Side-chain changes in a nanobody against a Thermoplasmata UPF0235 protein

The starting design is a nanobody modelled with all three of its CDR loops against a largely β-strand surface of its target, the UPF0235 protein FE048_03085 from Thermoplasmata. Every structure here is computed, and each effect on binding is a judgement drawn from the predicted interface, not a measurement.

Target: MEGAIEGKGAKTIVHIKVRAGSKENKFPSGYDEWRKRICIDVASLPKEGKANKETISILKTFFGRDVVLLYGGKSREKDVIIDMEKNEVLKKIKDGL

Starting design: QVQLQESGGGLVQAGGSLRLSCAASGTIYNFNIMGWYRQAPGKEREFVATIYGTTITEYADSVKGRFTISRDNAKNTVYLQMNSLKPEDTAVYYCAVPRGRGGLDNIEPLYWGQGTQVTVSS

Predicted complex (target, then binder):
């Protein structure tokens, strides 16, 4: 799971995989070991903009910090940056799995 | 396909302030990451500040507490407020946008502005 998380000073980049059109919102909803991405389930259909906004909202709520989408606006594979140190991010994700 | 235009440079006495602006136009792969670099005569270009979205920021240690990066997404404009300026801040300041998935702390940002001169007299 460490392969999905990169420290960047006091901030953390997280590699995620979005499963849009799910029955419920859930994060974390799994770990893709092959892709090295932490899964997030998003109830919104995979329309550009709507699923992205819901993804960011779910992550902001889970971490209690600001979250910004860096890459993957039209992709299920997205990278986000979180205003939280790496070890704290890792602990929160592990506790929610 | 990207144009970056810096403005707001000039001559200022030590302890003074300047505000730089960078207007971005064209098709930019990732407007969520914009930043500033600077280059003093005879030195390599160095990192100054990056903003991710409108809220997450990073600064070089040499400018922390004195410089503030901000942006206006509606105008595709990034700003650098420079306070408590020192002679060692003298440089050409460049606005930058990363080429792709790399951040501005990668080896080579793809798009640079023309630069604006900042000169701080003692």
């Amino acid at each position: 799971m460490e392969g999905a998380i990169e420290g960047k000073g006091a901030k953390t980049i997280v590699h995620i995989k979005v499963r849009a059109g799910s029955k419920e919102n859930k994060f974390p909803s799994g770990y893709d070991e092959w892709r090295k991405r932490i899964c997030i389930d998003v109830a919104s259909l995979p329309k550009e903009g709507k699923a992205n906004k819901e993804t960011i909202s779910i992550l902001k709520t889970f971490f209690g910090r600001d979250v910004v989408l860096l890459y993957g606006g039209k992709s299920r594979e997205k990278d986000v940056i979180i205003d939280m140190e790496k070890n704290e991010v890792l602990k929160k994700i592990k506790d929610g799995l | 396909q990207v144009q970056l235009q810096e403005s707001g440079g000039g001559l200022v006495q030590a302890g003074g302030s300047l505000r730089l602006s960078c207007a971005a136009s064209g098709t930019i792969y990732n407007f969520n990451i914009m930043g500033w670099y600077r280059q003093a005569p005879g030195k390599e270009r160095e990192f100054v500040a990056t903003i991710y979205g409108t809220t997450i920021t990073e600064y070089a240690d040499s400018v922390k507490g004195r410089f503030t990066i901000s942006r206006d997404n509606a105008k595709n404009t990034v700003y650098l407020q420079m306070n408590s300026l020192k002679p060692e801040d003298t440089a050409v300041y460049y606005c930058a946008v990363p080429r792709g998935r790399g951040g501005l702390d990668n080896i080579e940002p793809l798009y640079w502005g023309q630069g604006t001169q900042v000169t701080v007299s003692s």

Numbering is sequential along each chain, with no antibody scheme applied. In CDR1, N30 and N32 hydrogen-bond to the target backbone, and I33 rests on target L70 and Y71. CDR2 lays Y52 and I56 over a patch around target V68, L70 and I81, while its E58 pairs with target K8. CDR3 runs along target Y71 and forms salt bridges to target D79 and K8. The starting design is the first running best, and each step modifies the running best of the moment.

Were the binder to take on N30F+Y52W, the predicted result would be a loss of binding. N30 hydrogen-bonds to the backbone of target L70, and Y52 lies against target K8, L70 and I81. Phenylalanine cannot make that bond and tryptophan needs more room, but the variant has no reliable placement, and neither change can be singled out.

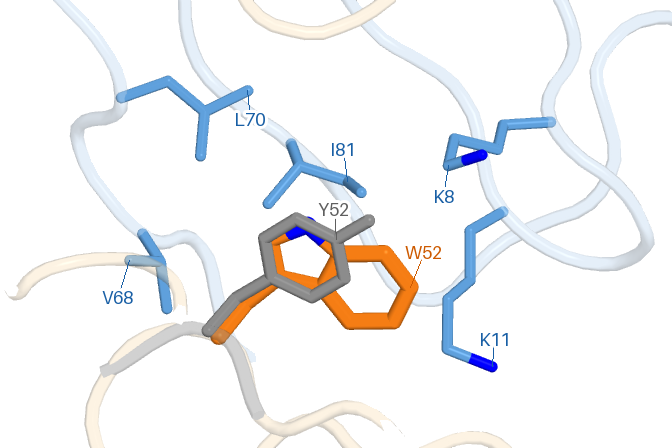
Y52W beside target K8, K11, V68, L70 and I81, with the old side chain gray, the new one orange and target residues blue. Dashes in these pictures mark polar contacts in a single prediction; the text counts only contacts that most of the models share.

The Y52D variant seems, in the model, to bind far less strongly than the running best, and its position on the target is uncertain. A short, charged side chain probably makes a poor substitute for a ring covering the greasy target L70 and I81, even with target K8 nearby.

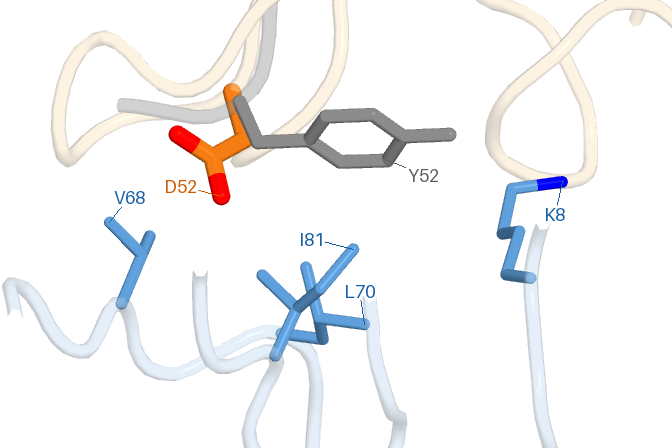
Y52D, laid onto the earlier design's pose, with target K8, V68, L70 and I81.

G53W against the running best gives a large predicted advantage to the running best. G53, in CDR2, only grazes target V68, and the tryptophan variant cannot be placed with confidence. There may be no room for a large ring here.

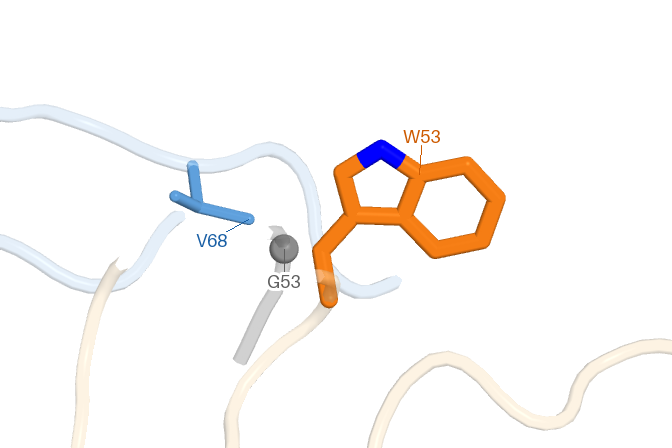
G53W next to target V68.

With N30S, the expected result is essentially no change in binding. Serine gives up the hydrogen bond to target L70. Elsewhere, binder L104 meets target I13, T55 stops leaning on target D66, and D105 loses its salt bridge to target K8. The N30 bond appears dispensable, and the asparagine stays.

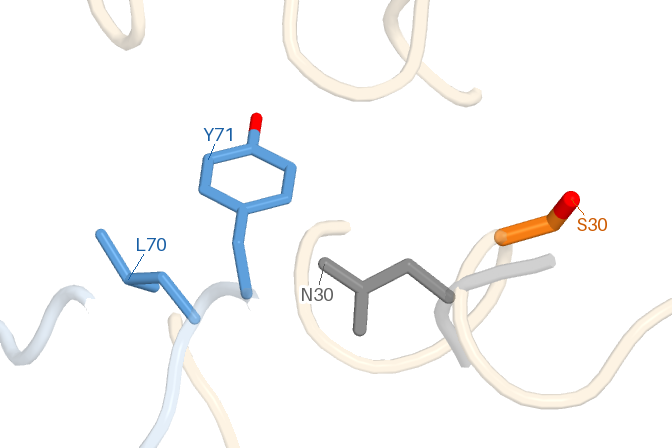
N30S with target L70 and Y71.

It seems from the prediction that I56Y+R101F binds much less strongly than the running best. I56 nestles among target K11, D66, V68, I81 and D83, while R101, in CDR3, lies on target Y71 and pairs with target D79. No dependable pose emerges. Crowding at 56, the missing charge at 101, or both could be responsible.

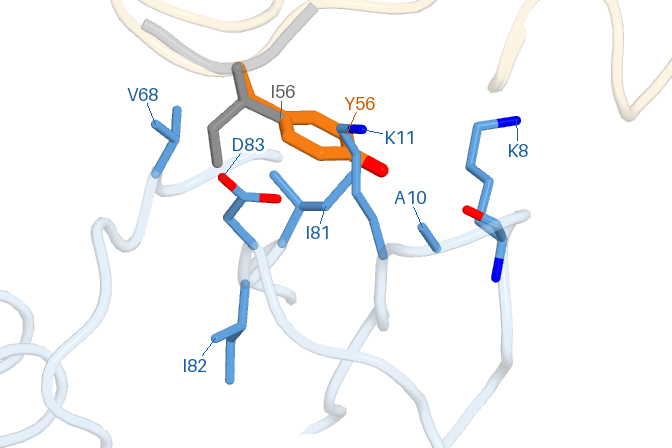
I56Y, laid onto the earlier design's pose, with target K8, A10, K11, V68, I81, I82 and D83.

Between Y52S+G100Y and the running best, the computed advantage goes heavily to the running best. Serine removes the ring covering target L70 and I81, and tyrosine adds bulk where the backbone of G100 bonds to target Y71. The variant has no settled placement, and the two effects cannot be separated.

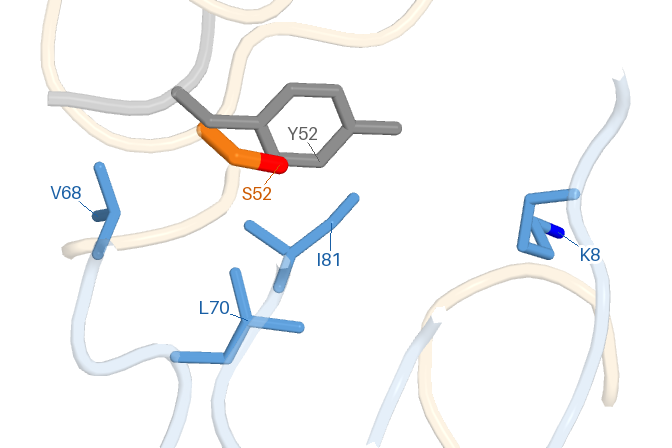
Y52S with target K8, V68, L70 and I81.

Were the binder to adopt G103N, predicted binding would stay about the same. This CDR3 glycine only brushes target Y71, and asparagine finds no lasting partner. The bond from binder G100 to target Y71 goes, as does the packing of T55 on target D66 and of I56 on target D83, without evident cost. The change is not kept.

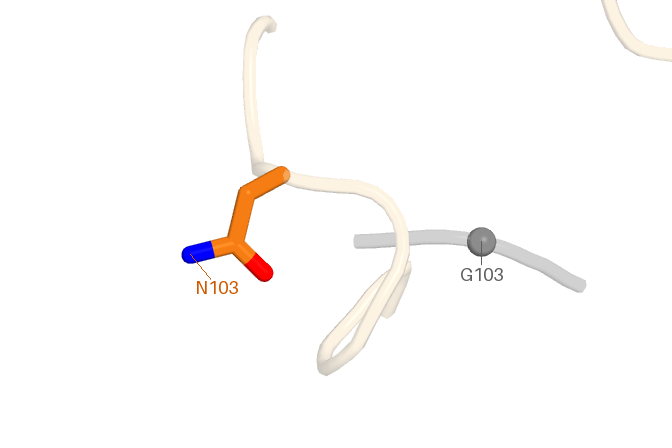
G103N, with the old binder laid onto the new pose and no target residue close enough to draw.

The I56A variant appears, by computation, to bind far less strongly than the running best, and it lacks a trustworthy pose. Alanine is probably too short to fill the space that isoleucine occupies between target K11, V68 and I81.

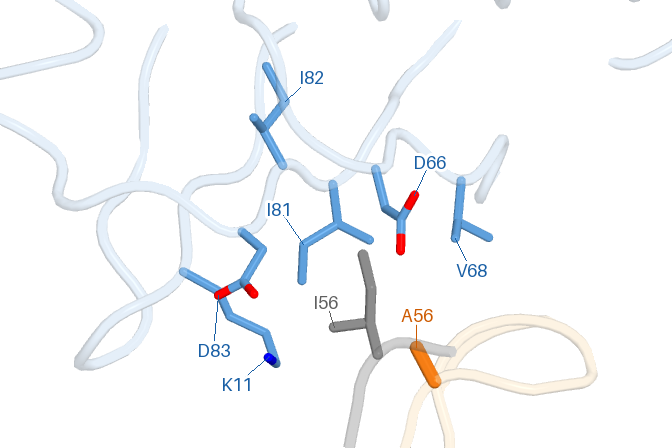
I56A with target K11, D66, V68, I81, I82 and D83.

G103L against the running best gives the predicted advantage to the variant. Like asparagine, leucine makes no persistent contact here, and the same packing of binder T55 and I56 on target D66 and D83 is lost. The contacts therefore do not explain the gain. G103L is carried forward in the new running best.

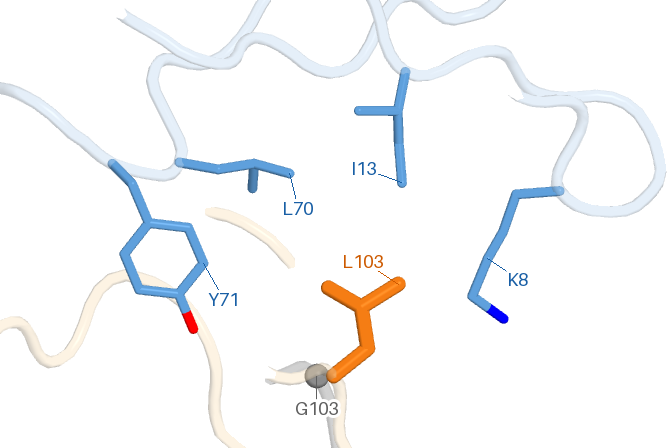
G103L with target K8, I13, L70 and Y71.

Adding G53L would bring a large predicted loss of binding. As with tryptophan, the variant cannot be positioned reliably. The two results suggest that CDR2 passes too close to target V68 for a bulky side chain, or that the loop needs a backbone shape suited to glycine.

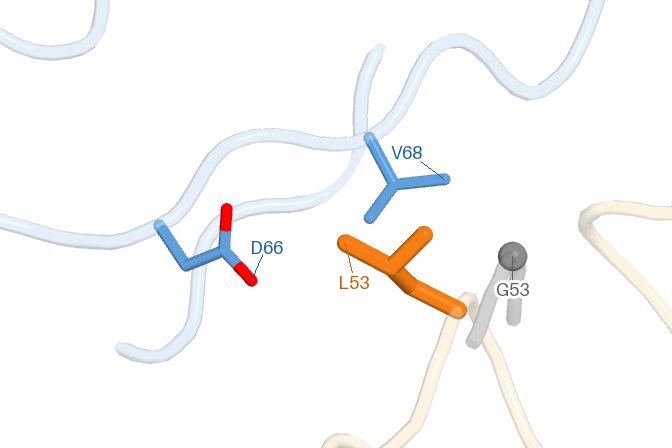
G53L beside target D66 and V68.

The N32Q variant seems in the model to bind about as strongly as the running best. The longer amide loses the hydrogen bond to the backbone of target L69 and only skims V68, L69 and L70. Binder L103 meanwhile reaches target I13, which may compensate. N32 is retained.

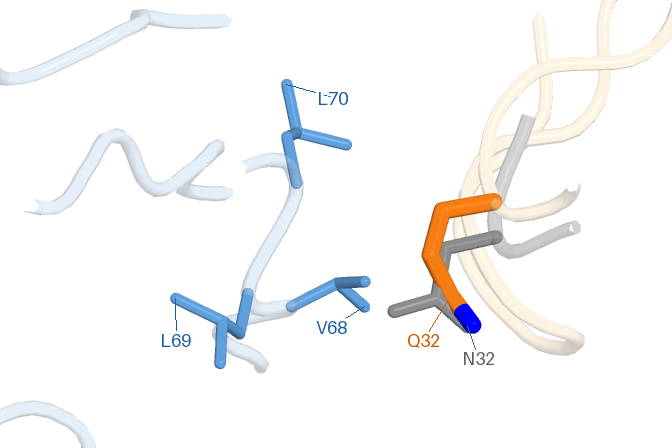
N32Q with target V68, L69 and L70.

N30K against the running best is a predicted tie. Lysine drops the bond to target L70 and finds no stable replacement, while binder L103 again meets target I13. Together with serine, this suggests that position 30 contributes little. The running best stands.

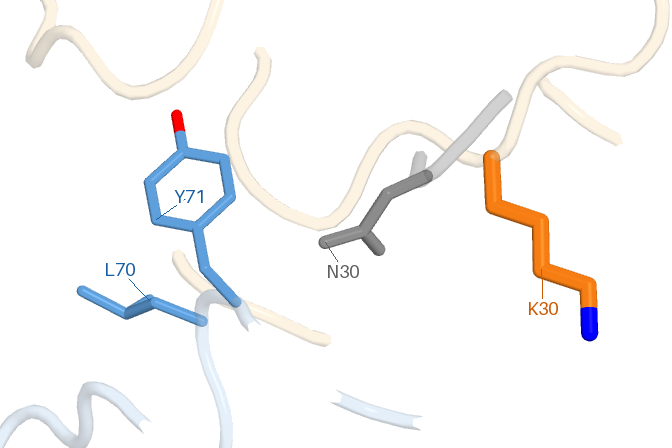
N30K with target L70 and Y71.

Were the binder to take on I56M+E108D, the computed result would be an improvement in binding. Methionine keeps the isoleucine's contacts with target K11, D66, V68 and I81 and extends to V67, I82 and D83, plausibly because its flexible chain follows the surface. Position 108, in CDR3, has no regular partner before or after, and binder L103 settles on target I13. This step alone cannot divide the credit, and both changes enter the running best.

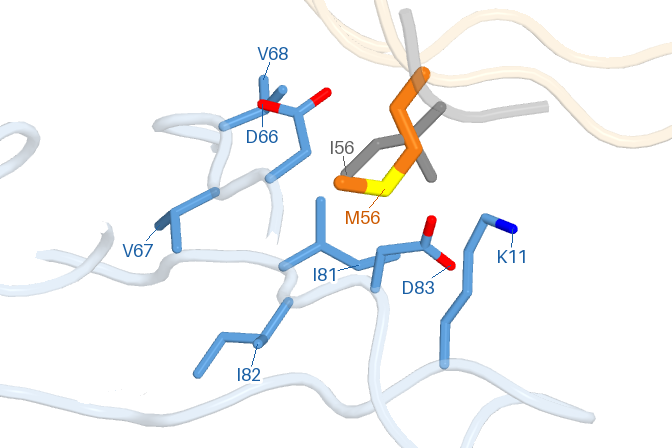
I56M with target K11, D66, V67, V68, I81, I82 and D83.

The P109A variant appears, as modelled, to bind more strongly than the running best, and it takes over that role. Neither residue at this CDR3 position holds a contact with the target. Removing proline's backbone constraint may let the loop sit better, but the contacts offer no explanation.

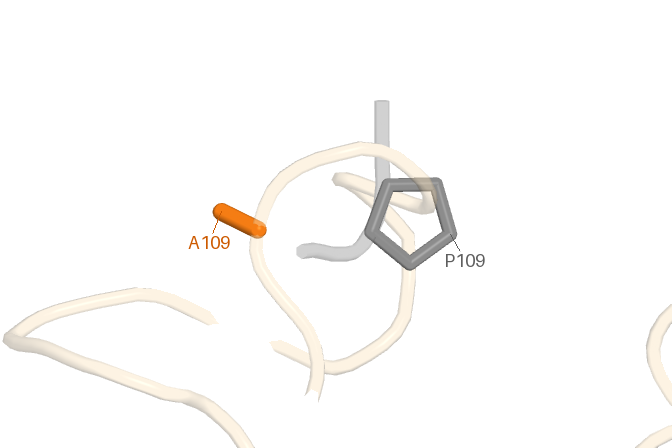
P109A, with no target residue near enough to be drawn.

R101I against the running best leaves a large predicted advantage with the running best. Isoleucine still touches target Y71 and removes a positive charge from beside target R37, but it forfeits the salt bridge to target D79. Binder G102 also loses its backbone bond to target Y71, and L103 leaves target K8 and I13. The arginine thus appears to anchor CDR3, outweighing any repulsion from R37.

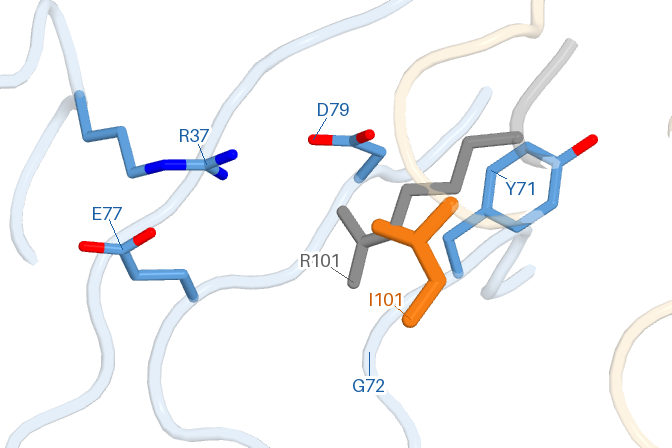
R101I with target R37, Y71, G72, E77 and D79.

Were the binder to revert through M56I, the expected result would be a loss of binding. Isoleucine keeps most of methionine's neighbors but no longer reaches target I82, although binder E58 gains packing against target K8. Because D108 remains, this step isolates position 56 and supports a benefit from methionine itself, probably through its reach.

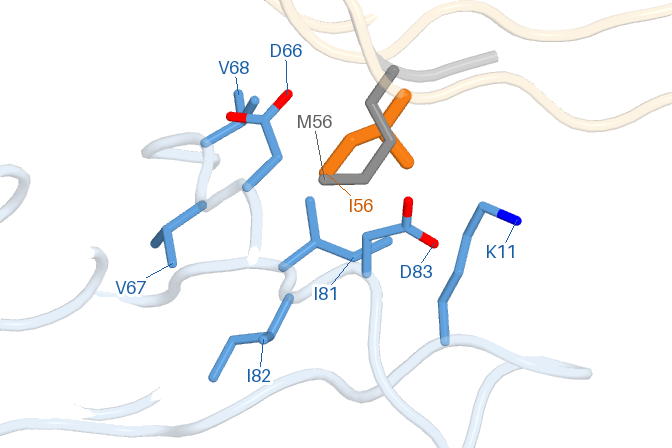
M56I with target K11, D66, V67, V68, I81, I82 and D83.

The Y29F variant seems by prediction to bind about as strongly as the running best. Neither ring at this CDR1 position engages the target consistently, so the hydroxyl likely matters little. Y29 stays.

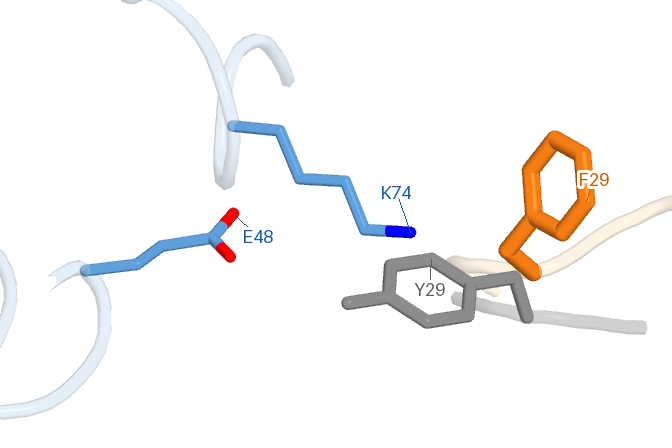
Y29F with target E48 and K74.

G102Y+L103W against the running best gives the computed advantage to the running best. Y102 loses the glycine's backbone bond to target Y71. W103 keeps leucine's contact with target I13 but trades K8 for L70 and Y71, and binder I33 comes off target Y71. The rings may disturb the fit around that tyrosine, though neither is tested alone.

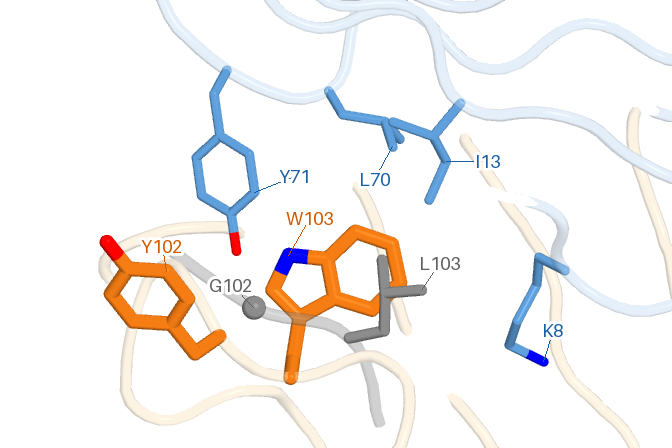
L103W and G102Y with target K8, I13, L70 and Y71.

The best design overall carries I56M+G103L+E108D+P109A. It is predicted to bind far better than the start, with moderate confidence in the modelled interface.

Final design: QVQLQESGGGLVQAGGSLRLSCAASGTIYNFNIMGWYRQAPGKEREFVATIYGTTMTEYADSVKGRFTISRDNAKNTVYLQMNSLKPEDTAVYYCAVPRGRGLLDNIDALYWGQGTQVTVSS

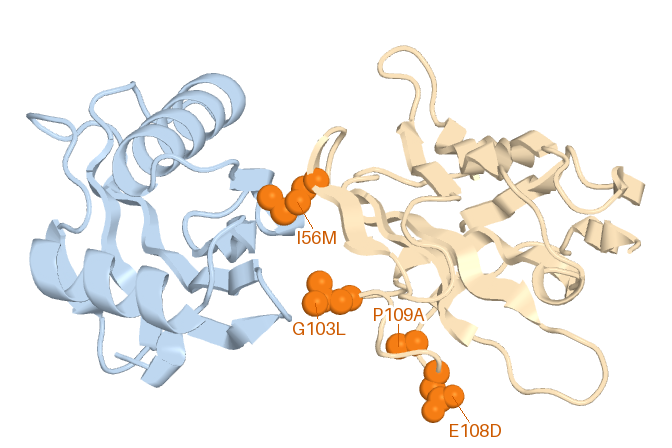
The whole final complex, with the target pale blue, the binder pale orange and the side chains that differ from the start as orange spheres.

The predictions favor a binder that covers the target's V68, L70 and I81 patch with tyrosine at 52 and a long, flexible hydrophobic side chain at 56, where methionine does best of those tried. They favor arginine at 101 to pair with target D79, and leucine at 103, which ends up against target K8 and I13. Glycines at 100 and 102 bond to target Y71 through their backbones, though both are replaced only alongside other changes. Alanine is preferred to proline at 109 for reasons the contacts do not show, while 29, 30 and 32 tolerate the single changes tried. The predictions argue against bulk at 53, aspartate at 52, a very short side chain at 56, loss of the charge at 101, and large rings at 102 and 103 together.